# Editing a minibinder against an archaeal glycosyltransferase-like protein

A tyrosine, side by side with a phenylalanine on a target helix, marked the site that this 78-residue minibinder was modelled to cover. The target was an archaeal glycosyltransferase 2-like domain-containing protein. All structures and binding effects here were model predictions, and experiments might show otherwise.

Target sequence: MKFLSIIIPAHNEEKNIEKTIRDIFLEVRNVEVIVVCNNCSDKTFYVVGKIENKNILNLDINKNIGKGGAILEGLKYAKGEYIGYVDADGAFYVEDITRLVKELKDYDCVIGSKWINNSFFNVNEGFFKKIFGRIWNLFVNFLFNLKIRDSQAGMKFFRKEVLKKIDLKSFYCRGFDFDVELLHKVKKKKFKIKEILVKIKNLDKKSSFSYKSVFFMFINILKYKFLKSKKV

Starting binder: MSKRPLNVPEQVAYNRLKQRVRRLAPEGIEALFSLYRQASRGDGLNVEEARAFMRRFRARYGHELTADEREVLARLIA

Predicted starting complex, target first:
Amino acid sequence: MKFLSIIIPAHNEEKNIEKTIRDIFLEVRNVEVIVVCNNCSDKTFYVVGKIENKNILNLDINKNIGKGGAILEGLKYAKGEYIGYVDADGAFYVEDITRLVKELKDYDCVIGSKWINNSFFNVNEGFFKKIFGRIWNLFVNFLFNLKIRDSQAGMKFFRKEVLKKIDLKSFYCRGFDFDVELLHKVKKKKFKIKEILVKIKNLDKKSSFSYKSVFFMFINILKYKFLKSKKV
Amino acid sequence: MSKRPLNVPEQVAYNRLKQRVRRLAPEGIEALFSLYRQASRGDGLNVEEARAFMRRFRARYGHELTADEREVLARLIA
């Protein structure tokens, strides 16, 4: 398998980050992990710093640069022929990493999807979060003509050359809307994207879902579409 | 706080230095991490003892380090 770089944007994940990293190294043999501790106030930075593995790069950013900002920062140091990112919370199954990366033989970009071939009721998420996730995906697909069923799943992997062709310095979106801007830029460069069904664990954790945050995501993606995206 | 934390290139050099210390003097890993915490967040433990250890490390092994590794080490023990 070609060398894989996995970026993990982390914000206050002290309870989950060590298991997530260890599970990745157990599943994937030829891998590096780049953890970007994004404005962490808990022990996340220290937990990662204590893991004895030469293929871990632990970066500590003392200000909030957003999930997208953390991914962009980690991308600067990724050395893999294949490059991707996953969530820090351990909600994904590590076996899905190898399933998705395998498809990079035939596709330029491979993304996880909770919604491909699944009904609304089969997705393992809270009811209201599922409704807003579906509305968001419909909205961004309409706005950017992405033709992607799930833009927000936390697993995305790319051939290195995709990221070389995209101007990483031109990104406007830095939060959870970063995923949409990334896929829009990939699509505009005519790269082939494949969606693969992934399962998400139902972790018993407090939701950070906020209607106010969702509202600002809609506003910010509109600003990207109409004010910023012309520089793609 | 007016003290400048390590920038990202310095943190990358630190991670390379960490691998050198792990290979050459593994007992120094805790000292090195304490200095990294001090430089990053100002919360290192036993900082003066850690500096003393890492100065001895530099005296003995400094010739095996790259320029970037020596530079970040110098900053950590300053």

That tyrosine, Tyr46, shared its helix with Phe45, Gly49 and Lys50. The site also included a strand from Leu57 to Ile61, neighbouring loops, and Tyr77 on another helix. The binder's first helix lay mainly along the strand, while its second covered the aromatic pair and reached the target's Asp60 and Asn62. Each trial edited the current lead, meaning the best design so far, and was compared with it.

## Trial 1: K18L and Q19L

When K18L and Q19L were introduced, the prediction was tighter binding. In the binder's first helix, Lys18 had hydrogen-bonded to the backbone of target Gly49, and Leu18 packed against that residue instead. Leu19 rested on target Lys54, as Gln19 had. Elsewhere, binder Arg22 took up a bond to the Gly49 backbone and Tyr36 gained one to target Asp60, while binder Asp43 lost its bond to Tyr46.

Glycine leaves room for a nonpolar neighbour, which may have suited leucine, but neither edit could be credited alone. Both were carried forward.

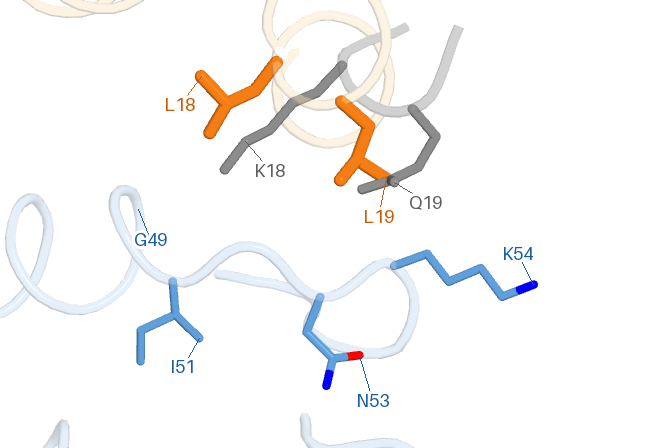
K18L and Q19L near target Gly49 and Lys54, with old side chains in gray, new ones in orange and target residues in blue. These views use one predicted model apiece and draw its polar contacts as dashes; the description keeps to bonds found in a majority of the models.

## Trial 2: R41F

Judged against the current lead, R41F conferred greatly diminished predicted binding. Arg41, in the binder's second helix, had hydrogen-bonded to the backbone of target Cys40. Phenylalanine only packed against Asn62. Its ring cannot form a conventional hydrogen bond, probably a poor match for this polar corner.

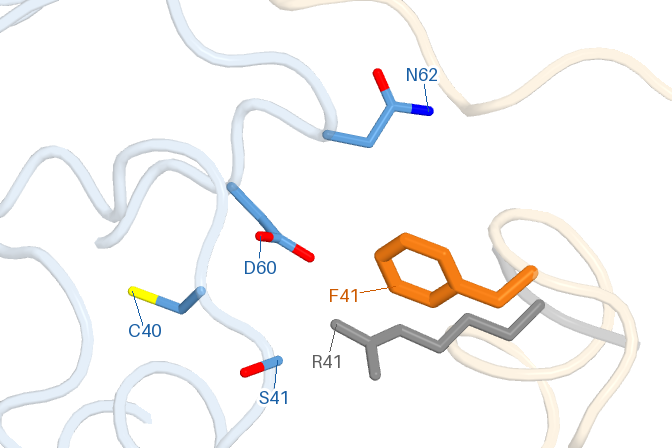
R41F with target Cys40, Ser41, Asp60 and Asn62.

## Trial 3: R41Y

For this binder, R41Y was predicted to help binding. Tyrosine also gave up the bond to target Cys40, but it packed against Asp60 and Asn62 and hydrogen-bonded to Asp60. Binder Glu30 gained a bond to target Tyr46 as well.

Tyrosine differs from phenylalanine only by a hydroxyl, so that group likely made the ring acceptable beside the aspartate. This design became the current lead.

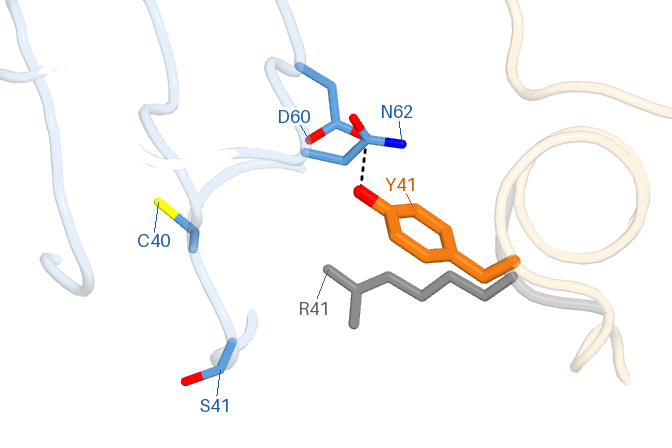
R41Y with target Cys40, Ser41, Asp60 and Asn62.

## Trial 4: V12M

Introducing V12M gave much looser modelled binding. Val12, in the first helix, had packed against target Leu57 and Tyr77, whereas methionine touched only Leu57. The binder shifted, losing contacts that included the bond from its Arg22 to target Gly49. The longer side chain may have fitted poorly where compact valine had sat.

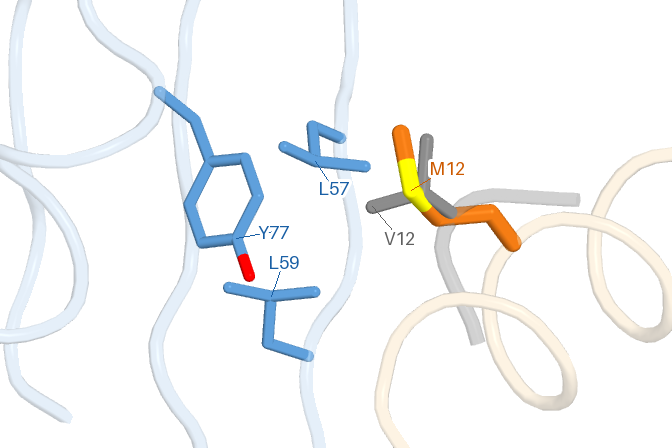
V12M with target Leu57, Leu59 and Tyr77.

## Trial 5: L18H, E30K and F33W

Against the current lead, L18H, E30K and F33W conferred essentially no change in predicted binding. The binder shifted, and His18 touched target Tyr46 and Lys50 in addition to Gly49. In the second helix, Glu30 had offered a hydrogen bond to Tyr46 and a salt bridge to Lys50, but lysine, with its opposite charge, found no stable partner. Trp33 lay on target Phe45 and Tyr46, where Phe33 had covered Tyr46, Gly49 and Lys50. Gains and losses may have cancelled, and the edits were not kept.

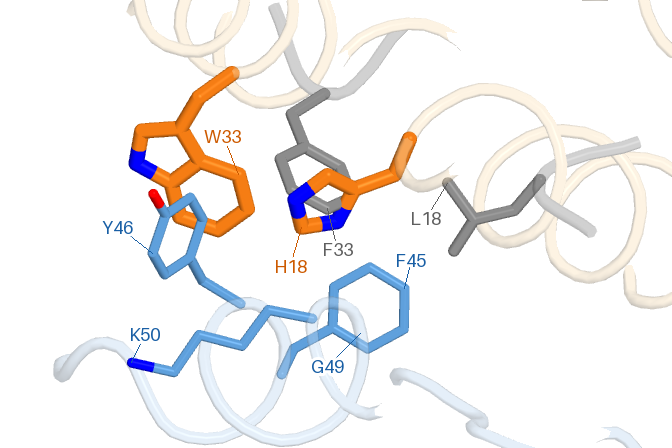
L18H and F33W with target Phe45, Tyr46, Gly49 and Lys50.

## Trial 6: I29P and F33W

Together, I29P and F33W were predicted to hinder binding. Ile29, in the second helix, had made no lasting contact, while proline packed on target Tyr46. Trp33 touched Lys43 and Tyr46 but gave up phenylalanine's hold on Gly49 and Lys50. Leaving that part of the target helix may have cost more than the new packing returned.

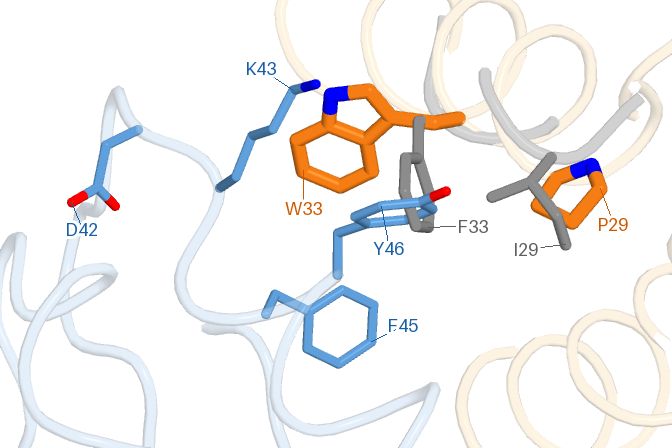
I29P and F33W near target Lys43, Phe45 and Tyr46, with the old binder laid onto the new pose.

## Trial 7: N15D and F33A

With N15D and F33A introduced, predicted binding was far looser, and the binder could not be placed reliably. Asn15, in the first helix, had packed along target Leu57 and Asn58 and bonded to the Asn58 backbone. Aspartate lacks asparagine's hydrogen-bond donor, and alanine at 33 removed the ring lying on the target helix. Either loss could have been responsible.

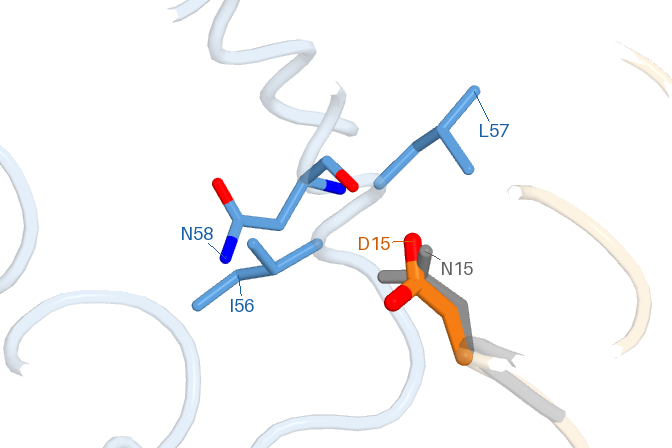
N15D near target Ile56, Leu57 and Asn58, with the variant laid onto the earlier design's pose.

## Trial 8: V8A and R22N

Compared with the current lead, V8A and R22N conferred sharply diminished predicted binding. Both edits shortened side chains in the first helix. Val8 had packed on target Leu59 and Tyr77, and alanine kept only Tyr77. Arg22 had bonded to the Gly49 backbone and leaned on Glu52, whereas asparagine merely grazed Lys50. The binder shifted, and insufficient reach at either position was a plausible cause.

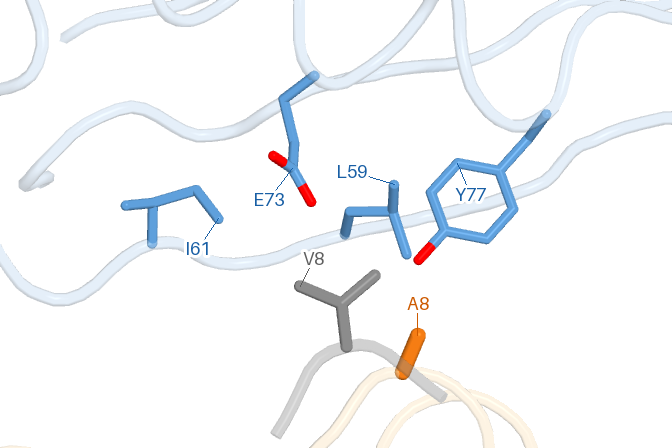
V8A with target Leu59, Ile61, Glu73 and Tyr77.

## Trial 9: V12A

For this binder, V12A was predicted to hinder binding severely, leaving no trustworthy pose. Alanine removed the branches that had touched target Leu57 and Tyr77. Since the larger methionine had also fared badly, this position seemed to need a side chain close to valine in size and shape.

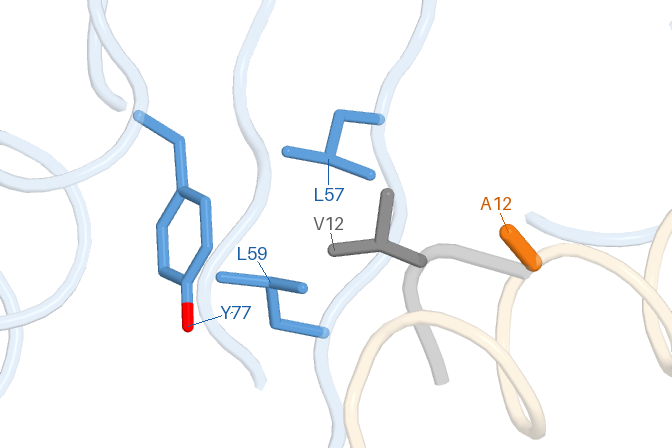
V12A with target Leu57, Leu59 and Tyr77.

## Trial 10: Q11S

When Q11S was introduced, modelled binding became much looser and the binder's position uncertain. Gln11, in the first helix, had packed on target Asp60 and hydrogen-bonded to its backbone. Serine is also polar, but was probably too short to bridge that gap.

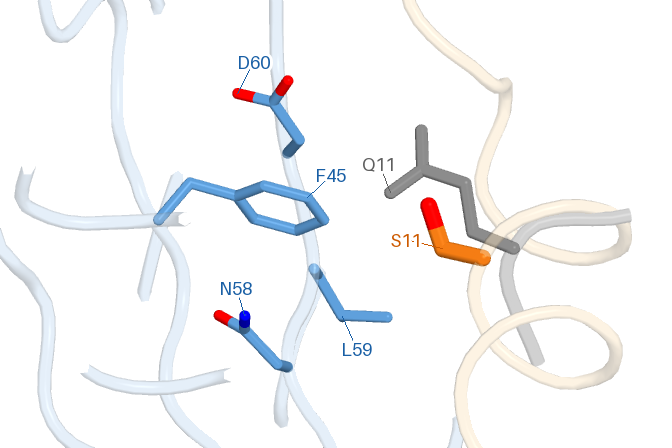
Q11S with target Phe45, Asn58, Leu59 and Asp60.

## Trial 11: Q11M and L19S

Judged against the current lead, Q11M and L19S conferred greatly diminished predicted binding, with no dependable pose. Methionine has roughly glutamine's length but lacks the amide that had bonded to the target's Asp60 backbone. This suggested that length alone was insufficient, although replacing Leu19, which had rested on target Lys54, could also have contributed.

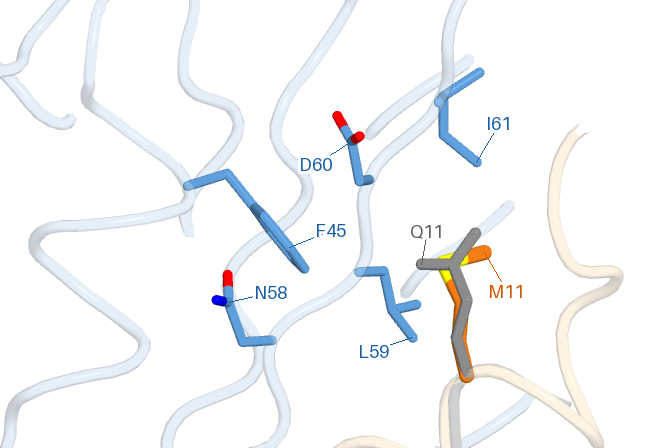
Q11M with target Phe45, Asn58, Leu59, Asp60 and Ile61.

## Trial 12: L19N, A39I and Y41R

As a set, L19N, A39I and Y41R were predicted to be about binding-neutral. Asn19 still packed on target Lys54, and position 39 in the second helix had no steady contact before or after. Arg41 traded tyrosine's contacts with Asp60 and Asn62 for its former bond to the Cys40 backbone.

Tyrosine had outperformed arginine earlier, so the other edits may have compensated, though the contacts did not make clear how. The current lead stayed.

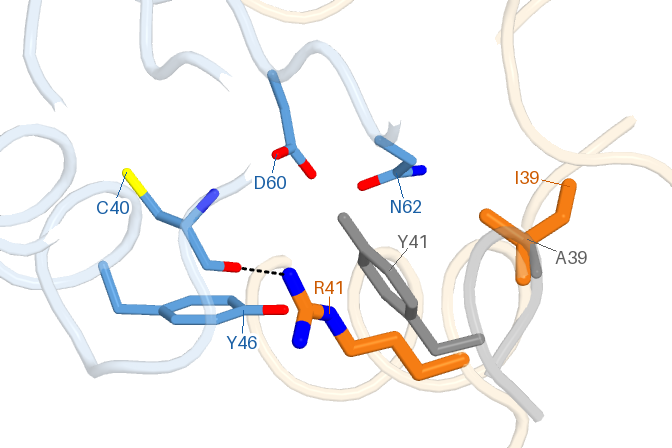
Y41R and A39I with target Cys40, Tyr46, Asp60 and Asn62.

## Trial 13: Q11G and Y14H

Introducing Q11G and Y14H gave far looser predicted binding and no credible placement. Binder Tyr14 had only brushed target Phe45, whereas glycine at 11 removed the side chain bonded to Asp60 and could also have destabilized the first helix. The serine result made Q11G the likelier cause, but this trial did not separate the edits.

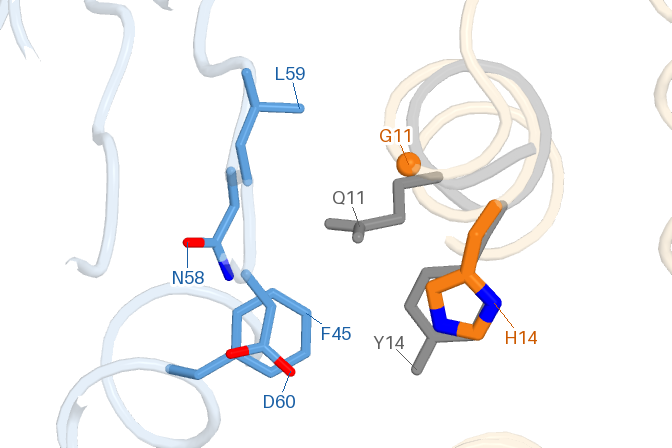
Q11G and Y14H near target Phe45 and Asp60, with the variant laid onto the earlier design's pose.

## Trial 14: P5S, N15R and R22Y

Relative to the current lead, P5S, N15R and R22Y conferred much diminished predicted binding. In the binder's opening loop, serine retained little of Pro5's contact with target Asn62. Arg15 left Asn58 and bonded to the backbones of Gly49, Ile51, Asn53 and Ile56. Tyr22 packed on Lys50 but lost arginine's bond to Gly49. The new hydrogen bonds apparently could not offset the losses, a warning against judging a design by its bonds alone.

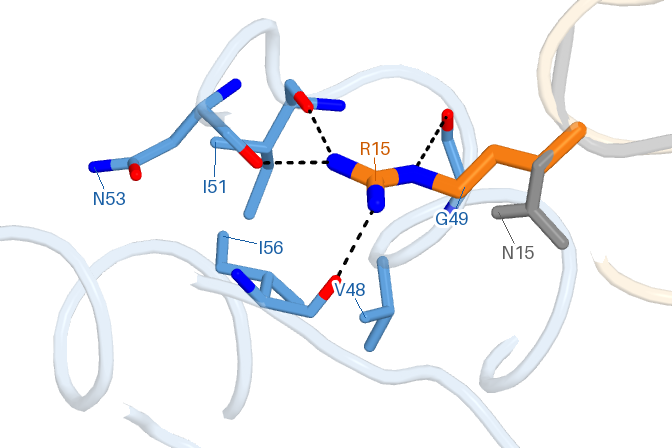
N15R near target Gly49, Ile51, Asn53 and Ile56, with the old binder laid onto the new pose.

## Trial 15: R22Q, I29P and F33W

For this binder, R22Q, I29P and F33W were predicted to help binding. Gln22 packed on target Lys50 and bonded to its backbone, replacing arginine's contacts with Gly49 and Glu52. Pro29 met Tyr46, and Trp33 spread over Lys43, Phe45 and Tyr46. As the binder shifted, its Leu18 reached Tyr46 and Lys50, and Asn15 gained a bond to the Asn58 side chain. Some contacts were lost, including that of binder Val12 with Tyr77.

I29P and F33W had fared worse on their own in trial 6, so R22Q made the difference in this combination. Neutral glutamine may have sat more comfortably than arginine against Lys50, covering ground that Trp33 had left. The design became the current lead, carrying all three edits.

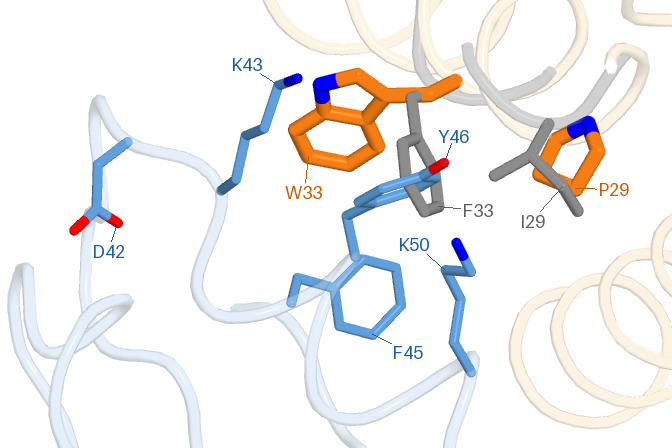
I29P and F33W near target Lys43, Phe45, Tyr46 and Lys50, with the old binder laid onto the new pose.

## Trial 16: N15W

With N15W introduced, the prediction was much looser binding. Asn15 had bonded to both the backbone and side chain of target Asn58. Tryptophan instead bonded to the Gly49 backbone and packed on Gly49 and Ile56. Like arginine before it, the larger residue abandoned Asn58, suggesting that a small amide suited this strand better.

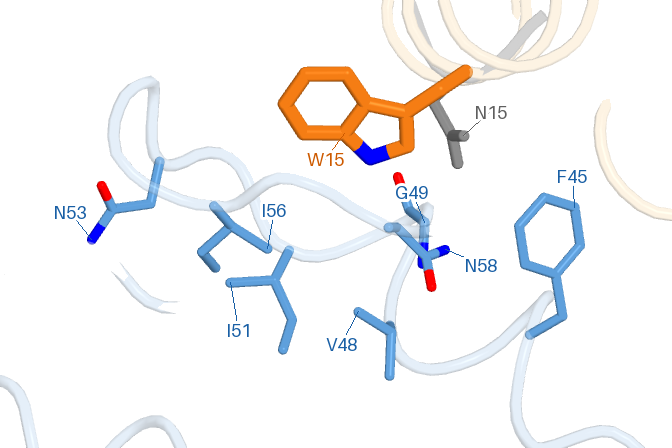
N15W with target Phe45, Gly49, Ile56 and Asn58.

## Trial 17: N15F, Y36W and R37K

Judged against the current lead, N15F, Y36W and R37K conferred greatly diminished predicted binding, and no reliable pose emerged. Phenylalanine could not supply Asn15's bonds to target Asn58. In the second helix, tryptophan removed the Tyr36 hydroxyl that had bonded to Asp60, and lysine replaced the arginine bonded to the Cys40 backbone. With several polar contacts disturbed together, no single edit could be blamed.

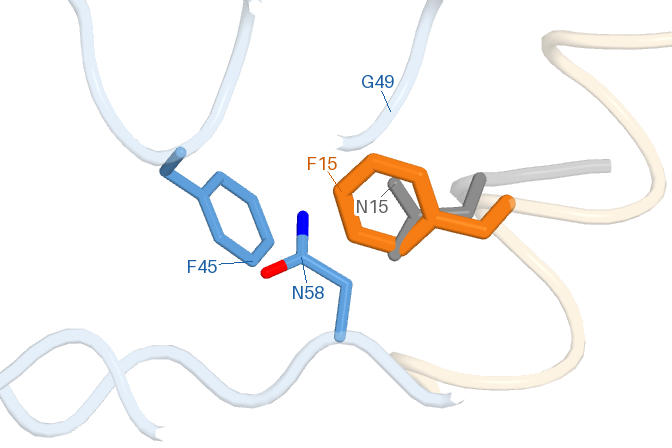
N15F with target Phe45, Gly49 and Asn58.

## The final design

The best design overall came from trial 15 and carried K18L, Q19L, R22Q, I29P, F33W and R41Y. It was predicted to bind far better than the starting binder, with a confidently modelled interface.

Final binder: MSKRPLNVPEQVAYNRLLLRVQRLAPEGPEALWSLYRQASYGDGLNVEEARAFMRRFRARYGHELTADEREVLARLIA

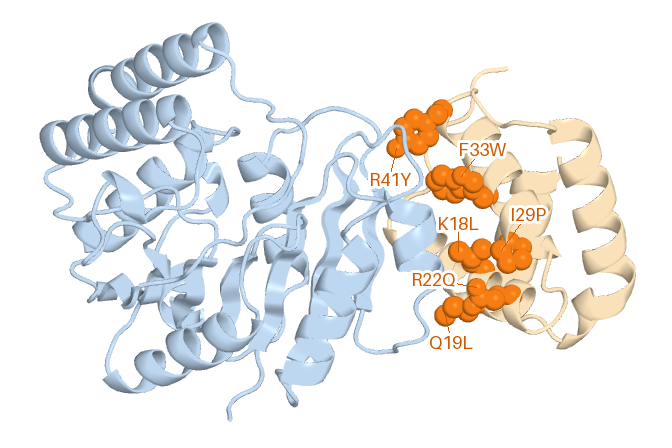
The final complex, with the target in pale blue, the binder in pale orange and side chains that differ from the start as orange spheres.

## What this target wanted from a binder

Along the target strand, the predictions favored amides of the right length: Gln11 for the Asp60 backbone and Asn15 for Asn58. They also favored keeping valine at binder positions 8 and 12. Val8 packed on target Leu59 and Tyr77, while the evidence for Val12 predated the final pose, in which it was no longer a main contact.

Around target Asp60 and Asn62, they favored side chains able to donate hydrogen bonds, with tyrosines at binder positions 36 and 41 and Arg37 reaching the nearby Cys40 backbone. Over the target helix, they favored packing from Leu18, Leu19, Pro29 and Trp33, with the last two paying off when accompanied by Gln22 at Lys50. Binder Glu30 and Arg23 added salt bridges to target Lys43 and Glu52, respectively.

The predictions argued against shortening Gln11, resizing Val12, putting a bulky residue at 15, or placing a ring without its hydroxyl at 41.